Designing a nanobody against a DUF4154 domain protein

An arginine sits in a short loop of the target, a DUF4154 domain-containing protein from Geobacteraceae, offering a binder both a positive charge and backbone groups for hydrogen bonding. The structures and binding changes described here come from a computational model, not from observation.

The target sequence: MRRVAAGIVMLLLGYTPVYAEATEYQIKAAMLANFALFVDWPPAAFSTAESPFVACVLGEDPFGPWLKHELGERVGSRRVEIRHLEKAEDAPECHLVFICRSEQPRLKQMLTSLSKTGVLIVGESSDVTDFCRNGGMIGFVMEGRKVRFKLNANAVAKAGLKIDSKLKRVSGSTECGEGR

The starting nanobody: QVQLVESGGGSVQAGGSLRLSCAASGKLSDYYTLGWFRQAPGKEREGVAALLKLFGLTYYADSVKGRFTVSLDNAKNTVYLQMNSLKPEDTALYYCAAVDDVGILGPRPSDFDYWGQGTQVTVSA

Computed backbone of the complex, before any changes:
């Protein structure tokens, strides 16, 4: 009982939280799905009218079931394909790349190698200003219990992507650092 | 400035349905999080459902998931809670709430700035 009473806090099998609380990654997944909807890719980013929208997760995937759940089966008229990548060099086939926190030690190198037309680069960095300065386009930040993001509109435009004005308004007034 | 007024509460037998409405007196921006809370006698107010308006993200307390659906009609400036398969434990005073914030991890009462007065839901066995 004492190991289990220390384990009463051990809500391993029979207890779920009573809170109606979204996880950090449930909210981030919903935001990613909306980035896919509020950003326009040039037609040249797709091989054919039937080519899928390819969302890529680079690194240790933190989303559990939520990314597939929130992206659903289609982005606009296009079928969704989710890919898990270990290397940045595989990302050019992607339309959206989420750089996982696990990749933080190599983030600058990855951003340099990911710079390409038609790829939306999203990350979660402890230093969102540095993320943006190196070509990152949308950086998630946590403010207490709130998920926020910063938008590098210049980097998005340089990639040939267009952002819906609604998304610009939500990203806040402070532009994240620009690339050099 | 947003004022919220709930309606649609009432009494129903277990297994029944109710639809709550929450009329807003001001126009809700795209940046609002909208939520439903409930408070049973002697209990603390708890989050039931939420809608992050801009992103269309909805989430629900585990106890109501699959039975309750939150939605918003922008043209009518009205938030709805469709409650199906009601149980006696769903008996409570239900509140509509709003806050101008897009990224809140779950609905806690302290996160919300605007509150309705509440509408009673009673589910008999």
């Amino acid at each position: 009982m004492r190991r289990v009473a220390a384990g009463i806090v051990m809500l391993l099998l029979g207890y779920t939280p009573v809170y109606a609380e979204a996880t950090e990654y449930q909210i981030k997944a919903a935001m990613l799905a909306n980035f896919a909807l509020f950003v326009d890719w040039p037609p040249a980013a797709f091989s054919t009218a039937e080519s899928p929208f390819v969302a890529c997760v680079l690194g240790e995937d933190p989303f559990g079931p939520w990314l597939k759940h929130e992206l659903g089966e289609r982005v606009g008229s296009r079928r969704v394909e989710i890919r898990h990548l270990e290397k940045a060099e595989d990302a050019p086939e992607c339309h959206l790349v989420f750089i996982c926190r696990s990749e933080q030690p190599r983030l600058k190198q990855m951003l340099t190698s990911l710079s390409k037309t038609g790829v939306l680069i999203v990350g979660e960095s402890s230093d969102v200003t540095d993320f943006c300065r190196n070509g990152g386009m949308i950086g998630f930040v946590m403010e207490g219990r709130k998920v926020r993001f910063k938008l590098n509109a210049n980097a998005v435009a340089k990639a040939g992507l267009k952002i819906d004005s609604k998304l610009k308004r939500v990203s806040g007034s402070t532009e994240c650092g620009e690339g050099r | 400035q947003v004022q919220l007024v709930e309606s649609g509460g009432g009494s129903v037998q277990a297994g029944g349905s109710l639809r709550l409405s929450c009329a807003a007196s001001g126009k809700l921006s795209d940046y609002y999080t909208l939520g439903w809370f409930r408070q049973a006698p002697g209990k603390e107010r708890e989050g039931v459902a939420a809608l992050l308006k801009l992103f269309g993200l909805t989430y629900y307390a585990d106890s109501v998931k699959g039975r309750f659906t939150v939605s918003l009609d922008n043209a009518k400036n009205t938030v709805y809670l469709q409650m199906n398969s009601l149980k006696p434990e769903d008996t409570a005073l239900y509140y509509c709430a709003a806050v101008d914030d897009v990224g809140i991890l779950g609905p806690r009462p302290s996160d919300f700035d605007y509150w309705g007065q509440g509408t009673q839901v009673t589910v008999s066995a």

Numbering runs sequentially along each chain, without an antibody scheme. The arginine is the target's R145, and it leads into a strand comprising K146, V147 and R148. The binder's CDR3 lies along this stretch, CDR2 rests on the helix carrying the target's I27, M31 and N34, and CDR1 reaches the target's K166, R169 and V170. Every edit is to the binder, and each variant is compared with the reference, the best design so far.

V102->N + P107->E is predicted to diminish binding. In CDR3, V102 grazes the target's M31 and V170, and P107 rests on the target's A20. The variant has no reliable pose, so we can only suspect that polar side chains suit these nonpolar neighbors poorly.

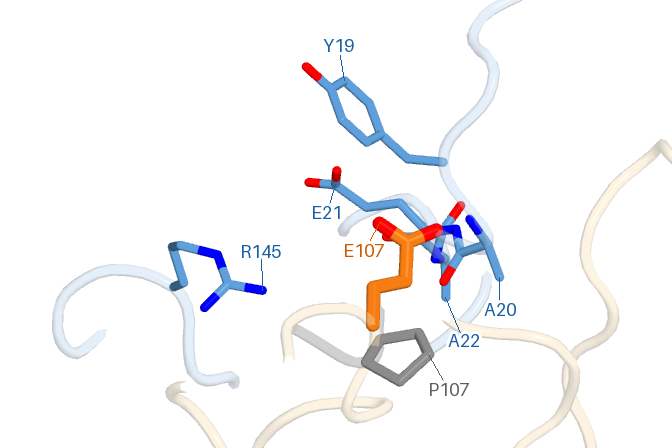
P107->E overlaid on the reference pose near the target's A20, E21 and R145, with the old side chain gray, the new one orange and target residues blue. Throughout, dashed lines are the polar contacts of just the one model drawn; a bond that most other predictions lack is treated as absent in the text.

V102->F + L105->I is favored by the calculation and becomes the reference. Unlike valine, F102 packs against the target's M31, R148 and V170, and it adds a backbone hydrogen bond to R148. I105 keeps leucine's hydrogen bonds to the target's R145, while exchanging contact with M142 for T23 and V147. Fuller packing plausibly helps, though neither edit can be credited alone.

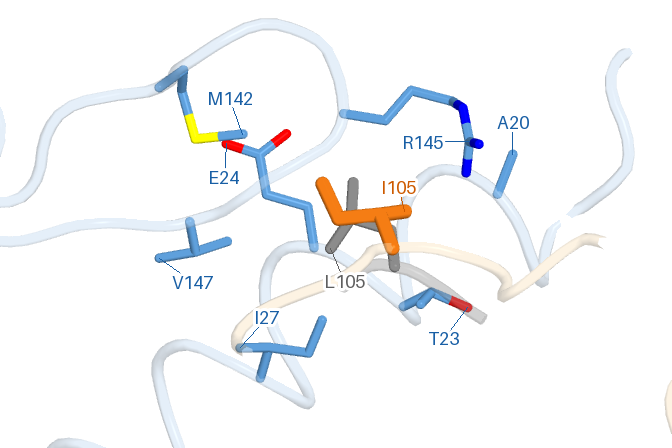
L105->I among the target's T23, E24, I27, M142, R145 and V147.

With D30->T + F55->Y, the nanobody is less likely to bind, by the model. In CDR1, D30 only brushes the target's K166, and threonine finds no lasting partner. In CDR2, Y55 keeps the target's M31 and N34 but trades F38 for A30. The pose shifts and F102 loses its hydrogen bond, perhaps because the added hydroxyl is awkward to accommodate.

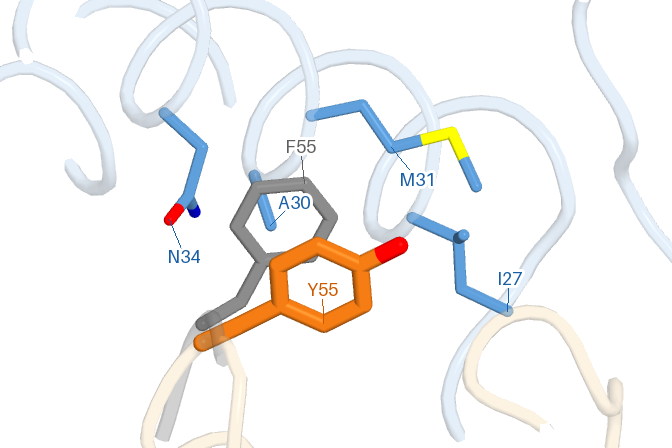
F55->Y beside the target's A30, M31 and N34, with the old binder overlaid on the new pose.

Y31->G + I105->L leaves predicted binding about the same, so the reference stays. Glycine gives up tyrosine's packing on the target's R169 and V170, but the binder's D30 gains a salt bridge to R169, which may compensate. L105 keeps the hydrogen bonds to the target's R145, suggesting that either isomer fits.

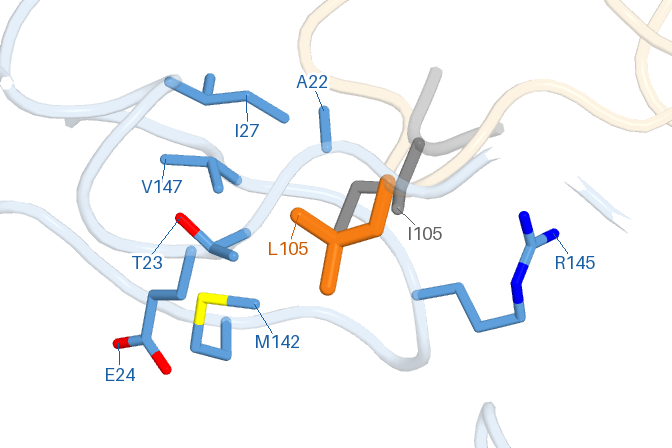
I105->L near the target's I27, M142 and R145.

The calculation disfavors Y31->P + F55->Y + I105->L. P31 retains the target's V170 but loses R169, this time without a new salt bridge. Y55 again leaves the target's F38, while L105 stays bonded to R145. Both variants carrying Y55 fall behind, which casts suspicion on it without isolating it.

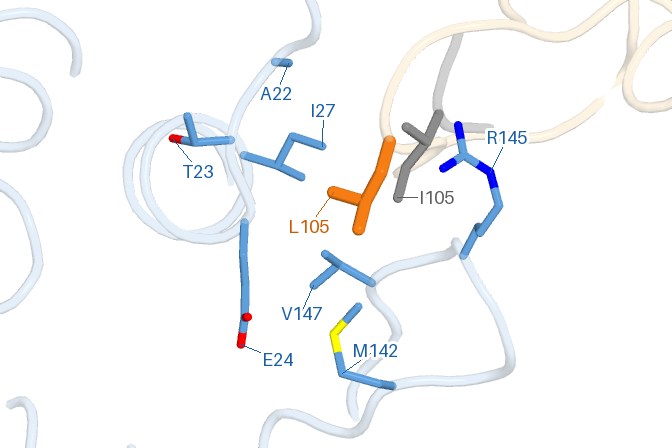
I105->L beside the target's E24, M142 and R145.

Y31->R + G103->D + I104->A is predicted to diminish binding sharply, and no dependable pose emerges. In the reference, G103 pairs backbone to backbone with the target's V147, I104 makes only glancing contact, and Y31 lies on the target's R169 and V170. A side chain at 103 may crowd the pairing, and an arginine at 31 could repel R169.

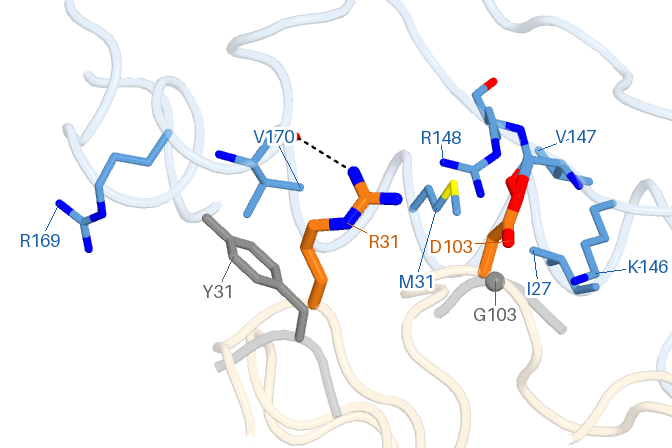
G103->D near the target's V147 and R148, and Y31->R near its R169 and V170.

Y59->D + G103->R + G106->A is strongly disfavored by the calculation. Position 59 in CDR2 loses its packing on the target's I27, R103 merely skims R145 instead of pairing with V147, and A106 loses glycine's backbone hydrogen bond to R145. The pose shifts and the binder's D101 loses its salt bridge to the target's R148, suggesting that CDR3 has slipped along the strand.

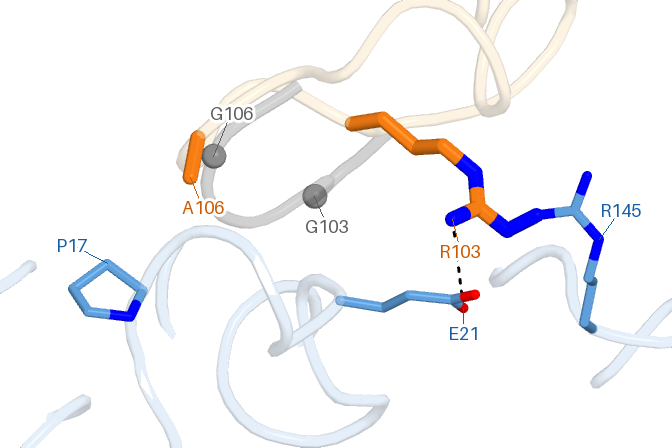
G103->R and G106->A near the target's P17, E21 and R145, with the old binder overlaid on the new pose.

F102->A + I104->V + D111->W makes the nanobody much less likely to bind, by the model, and leaves its placement uncertain. The change at the lightly engaged I104 is conservative. However, alanine removes the ring that packs on the target's M31 and V170, and tryptophan cannot replace the salt bridge from D111 to the target's R145.

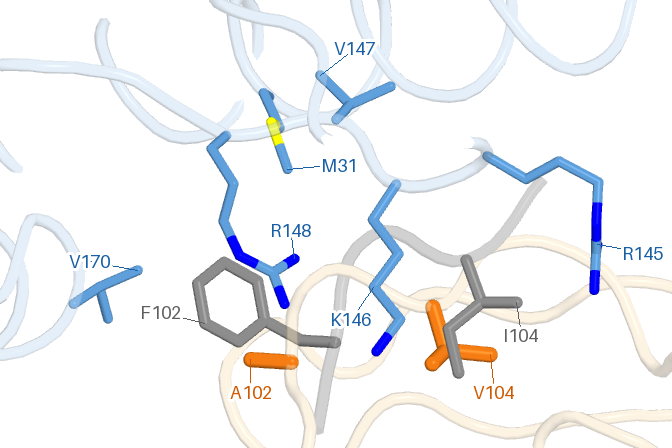
F102->A and I104->V overlaid on the reference pose near the target's M31, K146, R148 and V170.

A large drop in binding is predicted for F55->L + I104->Y + D111->F, again without a trustworthy pose. Leucine replaces the ring lying on the target's M31, N34 and F38, and tyrosine adds bulk near its K146. The salt bridge from position 111 is again impossible, hinting that an acid there matters.

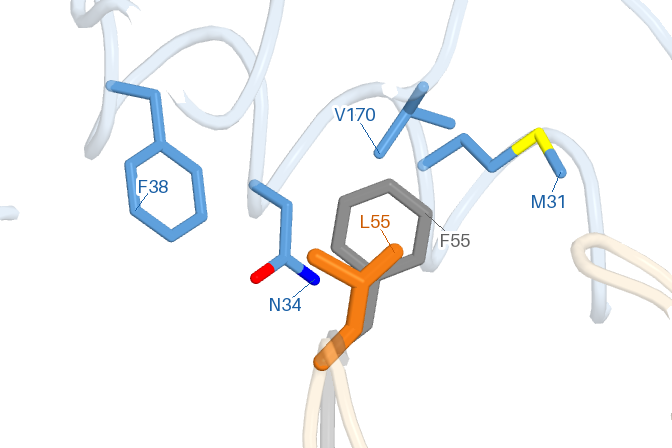
F55->L overlaid on the reference pose among the target's M31, N34, F38 and V170.

The calculation heavily disfavors F55->L + D101->Y + G103->L and settles on no pose. Besides changing the helix contact at 55, this variant removes the acid that bridges to the target's K146 and R148 and puts a side chain opposite its V147. Any of these could be responsible.

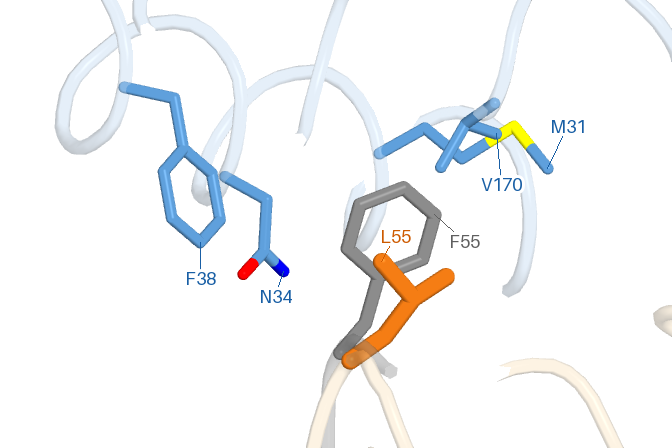
F55->L near the target's M31, N34 and F38, overlaid on the reference pose.

L54->D + I105->K is far less likely to bind, by the model. In the reference, L54 of CDR2 packs on the target's K166 and V170, and I105 nestles against its I27 and V147. No credible pose remains to inspect, but burying charges at these largely nonpolar contacts is probably costly.

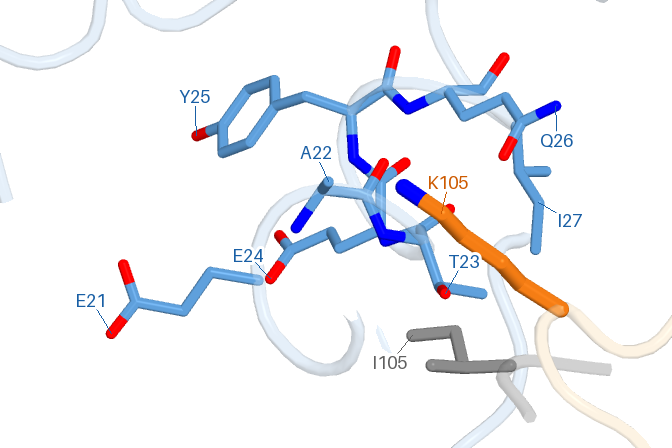
I105->K overlaid on the reference pose near the target's T23, E24 and I27.

F55->K + F102->V + G106->E is predicted to boost binding and becomes the reference. K55 leaves the phenylalanine's patch for the target's A33, V102 only grazes M31 and its neighbors, and E106 keeps the backbone hydrogen bond to R145. As the pose shifts, the binder's Y31 gains hydrogen bonds to the target's N34 and the K166 backbone, and D30 gains a salt bridge to R169. These polar contacts may outweigh the lost packing, so the value of an aromatic ring seems to depend on the pose.

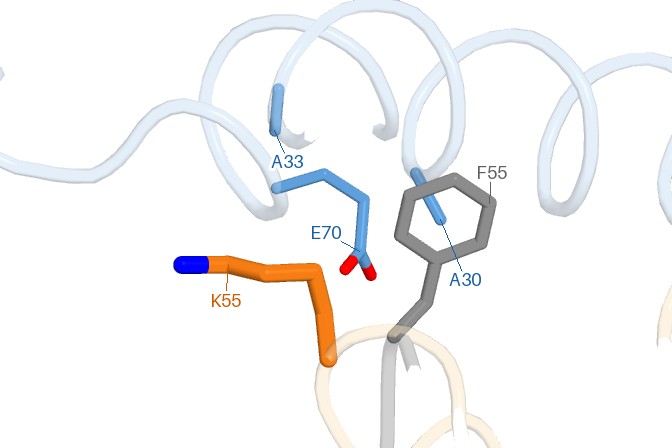
F55->K near the target's A30, A33 and E70, with the old binder overlaid on the new pose.

G103->R + E106->D is strongly disfavored by the calculation, with no convincing pose. The reference uses the backbones of these positions to bond to the target's V147 and R145. Shortening the acid may contribute, but every variant that replaces G103 fares badly, which points toward a need for glycine.

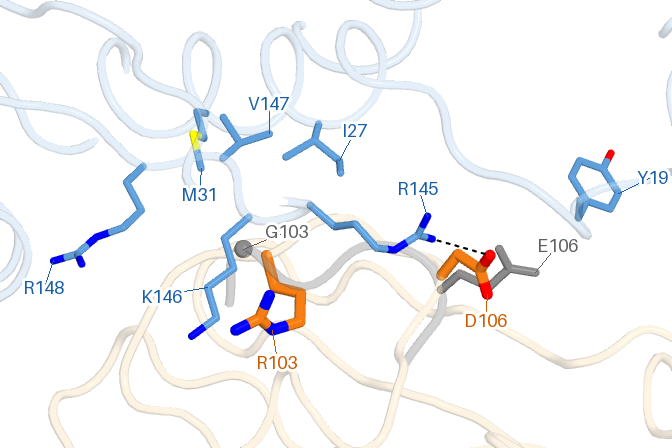
G103->R and E106->D near the target's R145, K146, V147 and R148.

P107->H + S110->E + D111->E is more likely to bind, by the model, and becomes the reference. P107 only brushes the target's R145, whereas H107 packs on A20 and A22 and hydrogen-bonds to the A20 backbone. Unlike proline, histidine has a backbone NH to donate. E111 moves its salt bridge from the target's R145 to K146, and position 110 still has no steady partner. The binder's framework residues E46 and G47 also engage the target's V18. Some hydrogen bonding to R145 is lost, but the wider hold on the target's N-terminal loop plausibly repays it.

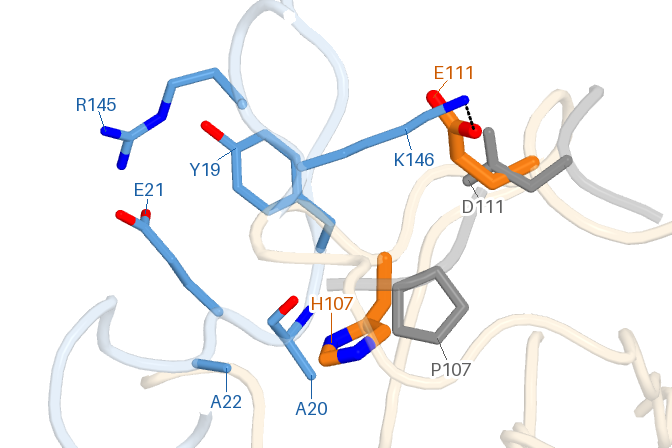
P107->H and D111->E near the target's A20, A22, R145 and K146.

K55->L + I105->F is predicted to diminish binding greatly, and the nanobody adopts a different pose. L55 trades lysine's contacts with the target's A30, A33 and E70 for N34, F38 and L167. F105 makes no lasting contact, whereas isoleucine pairs with the backbones of the target's A22 and R145. The ring may be too bulky for that space.

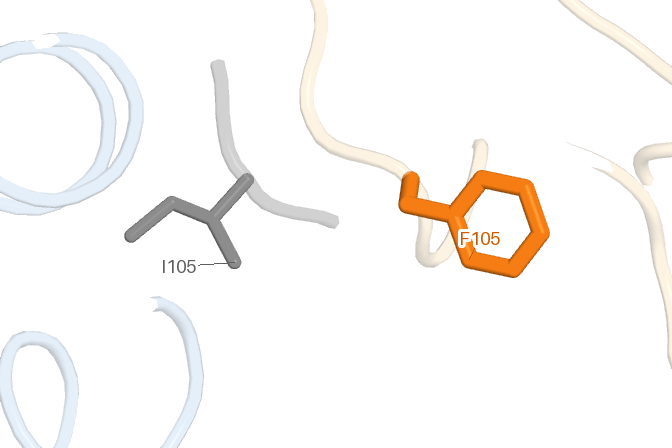
I105->F, with the old binder overlaid on the new pose and no target residue close enough to draw.

Y31->L + K55->R + V102->Y is disfavored by the calculation. R55 keeps the hydrogen bond to the target's E70 backbone but leaves A30 and A33, while Y102 extends valine's contact with M31 to N34 and V170. L31 cannot reproduce tyrosine's hydrogen bonds to the target's N34 and K166, a loss that may outweigh the added packing.

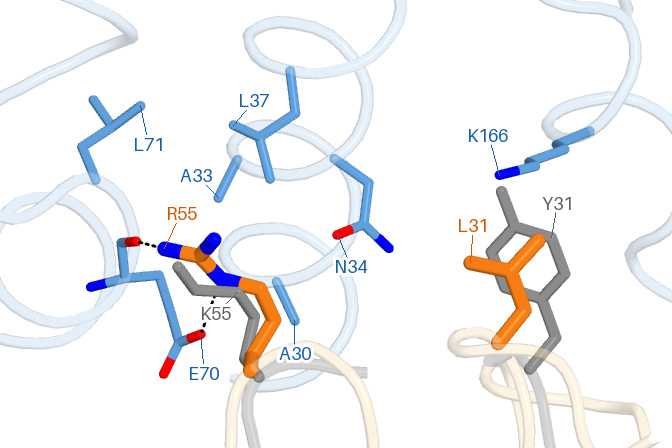
K55->R and Y31->L near the target's A33, N34, E70 and K166.

The best design overall carries F55->K + L105->I + G106->E + P107->H + S110->E + D111->E, with position 102 back at valine. It is much more likely to bind than the start, by the model, and its interface is confidently predicted.

The final sequence: QVQLVESGGGSVQAGGSLRLSCAASGKLSDYYTLGWFRQAPGKEREGVAALLKLKGLTYYADSVKGRFTVSLDNAKNTVYLQMNSLKPEDTALYYCAAVDDVGIIEHRPEEFDYWGQGTQVTVSA

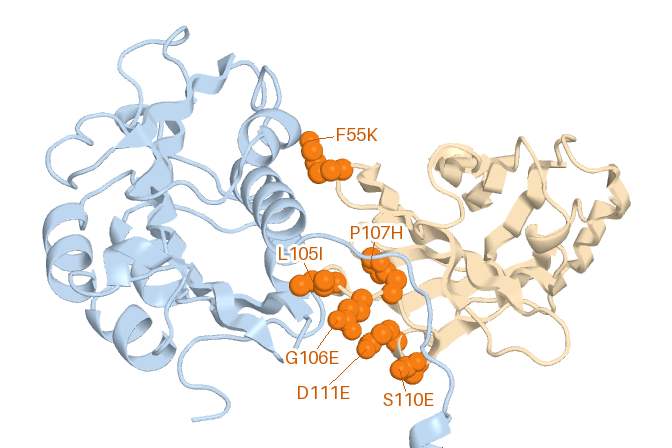
The whole final complex, with the target pale blue, the binder pale orange and side chains that differ from the start as orange spheres.

For this target, the predictions favor a CDR3 that pairs with exposed backbone: glycine at 103 against the target's V147, isoleucine or perhaps leucine at 105 against R145, and histidine at 107 against A20. They favor acids at binder positions 101, 106 and 111, facing the target's R148, R145 and K146. In the final pose, the binder's Y31 hydrogen-bonds to the target's N34 and K166, K55 reaches the E70 backbone, and L54, L57, Y59 and V102 supply packing. Because edits come in groups, the warnings are inferences: avoid a side chain at 103, a charge or ring at 105, aromatics in place of the acids at 101 and 111, and tyrosine or leucine at 55.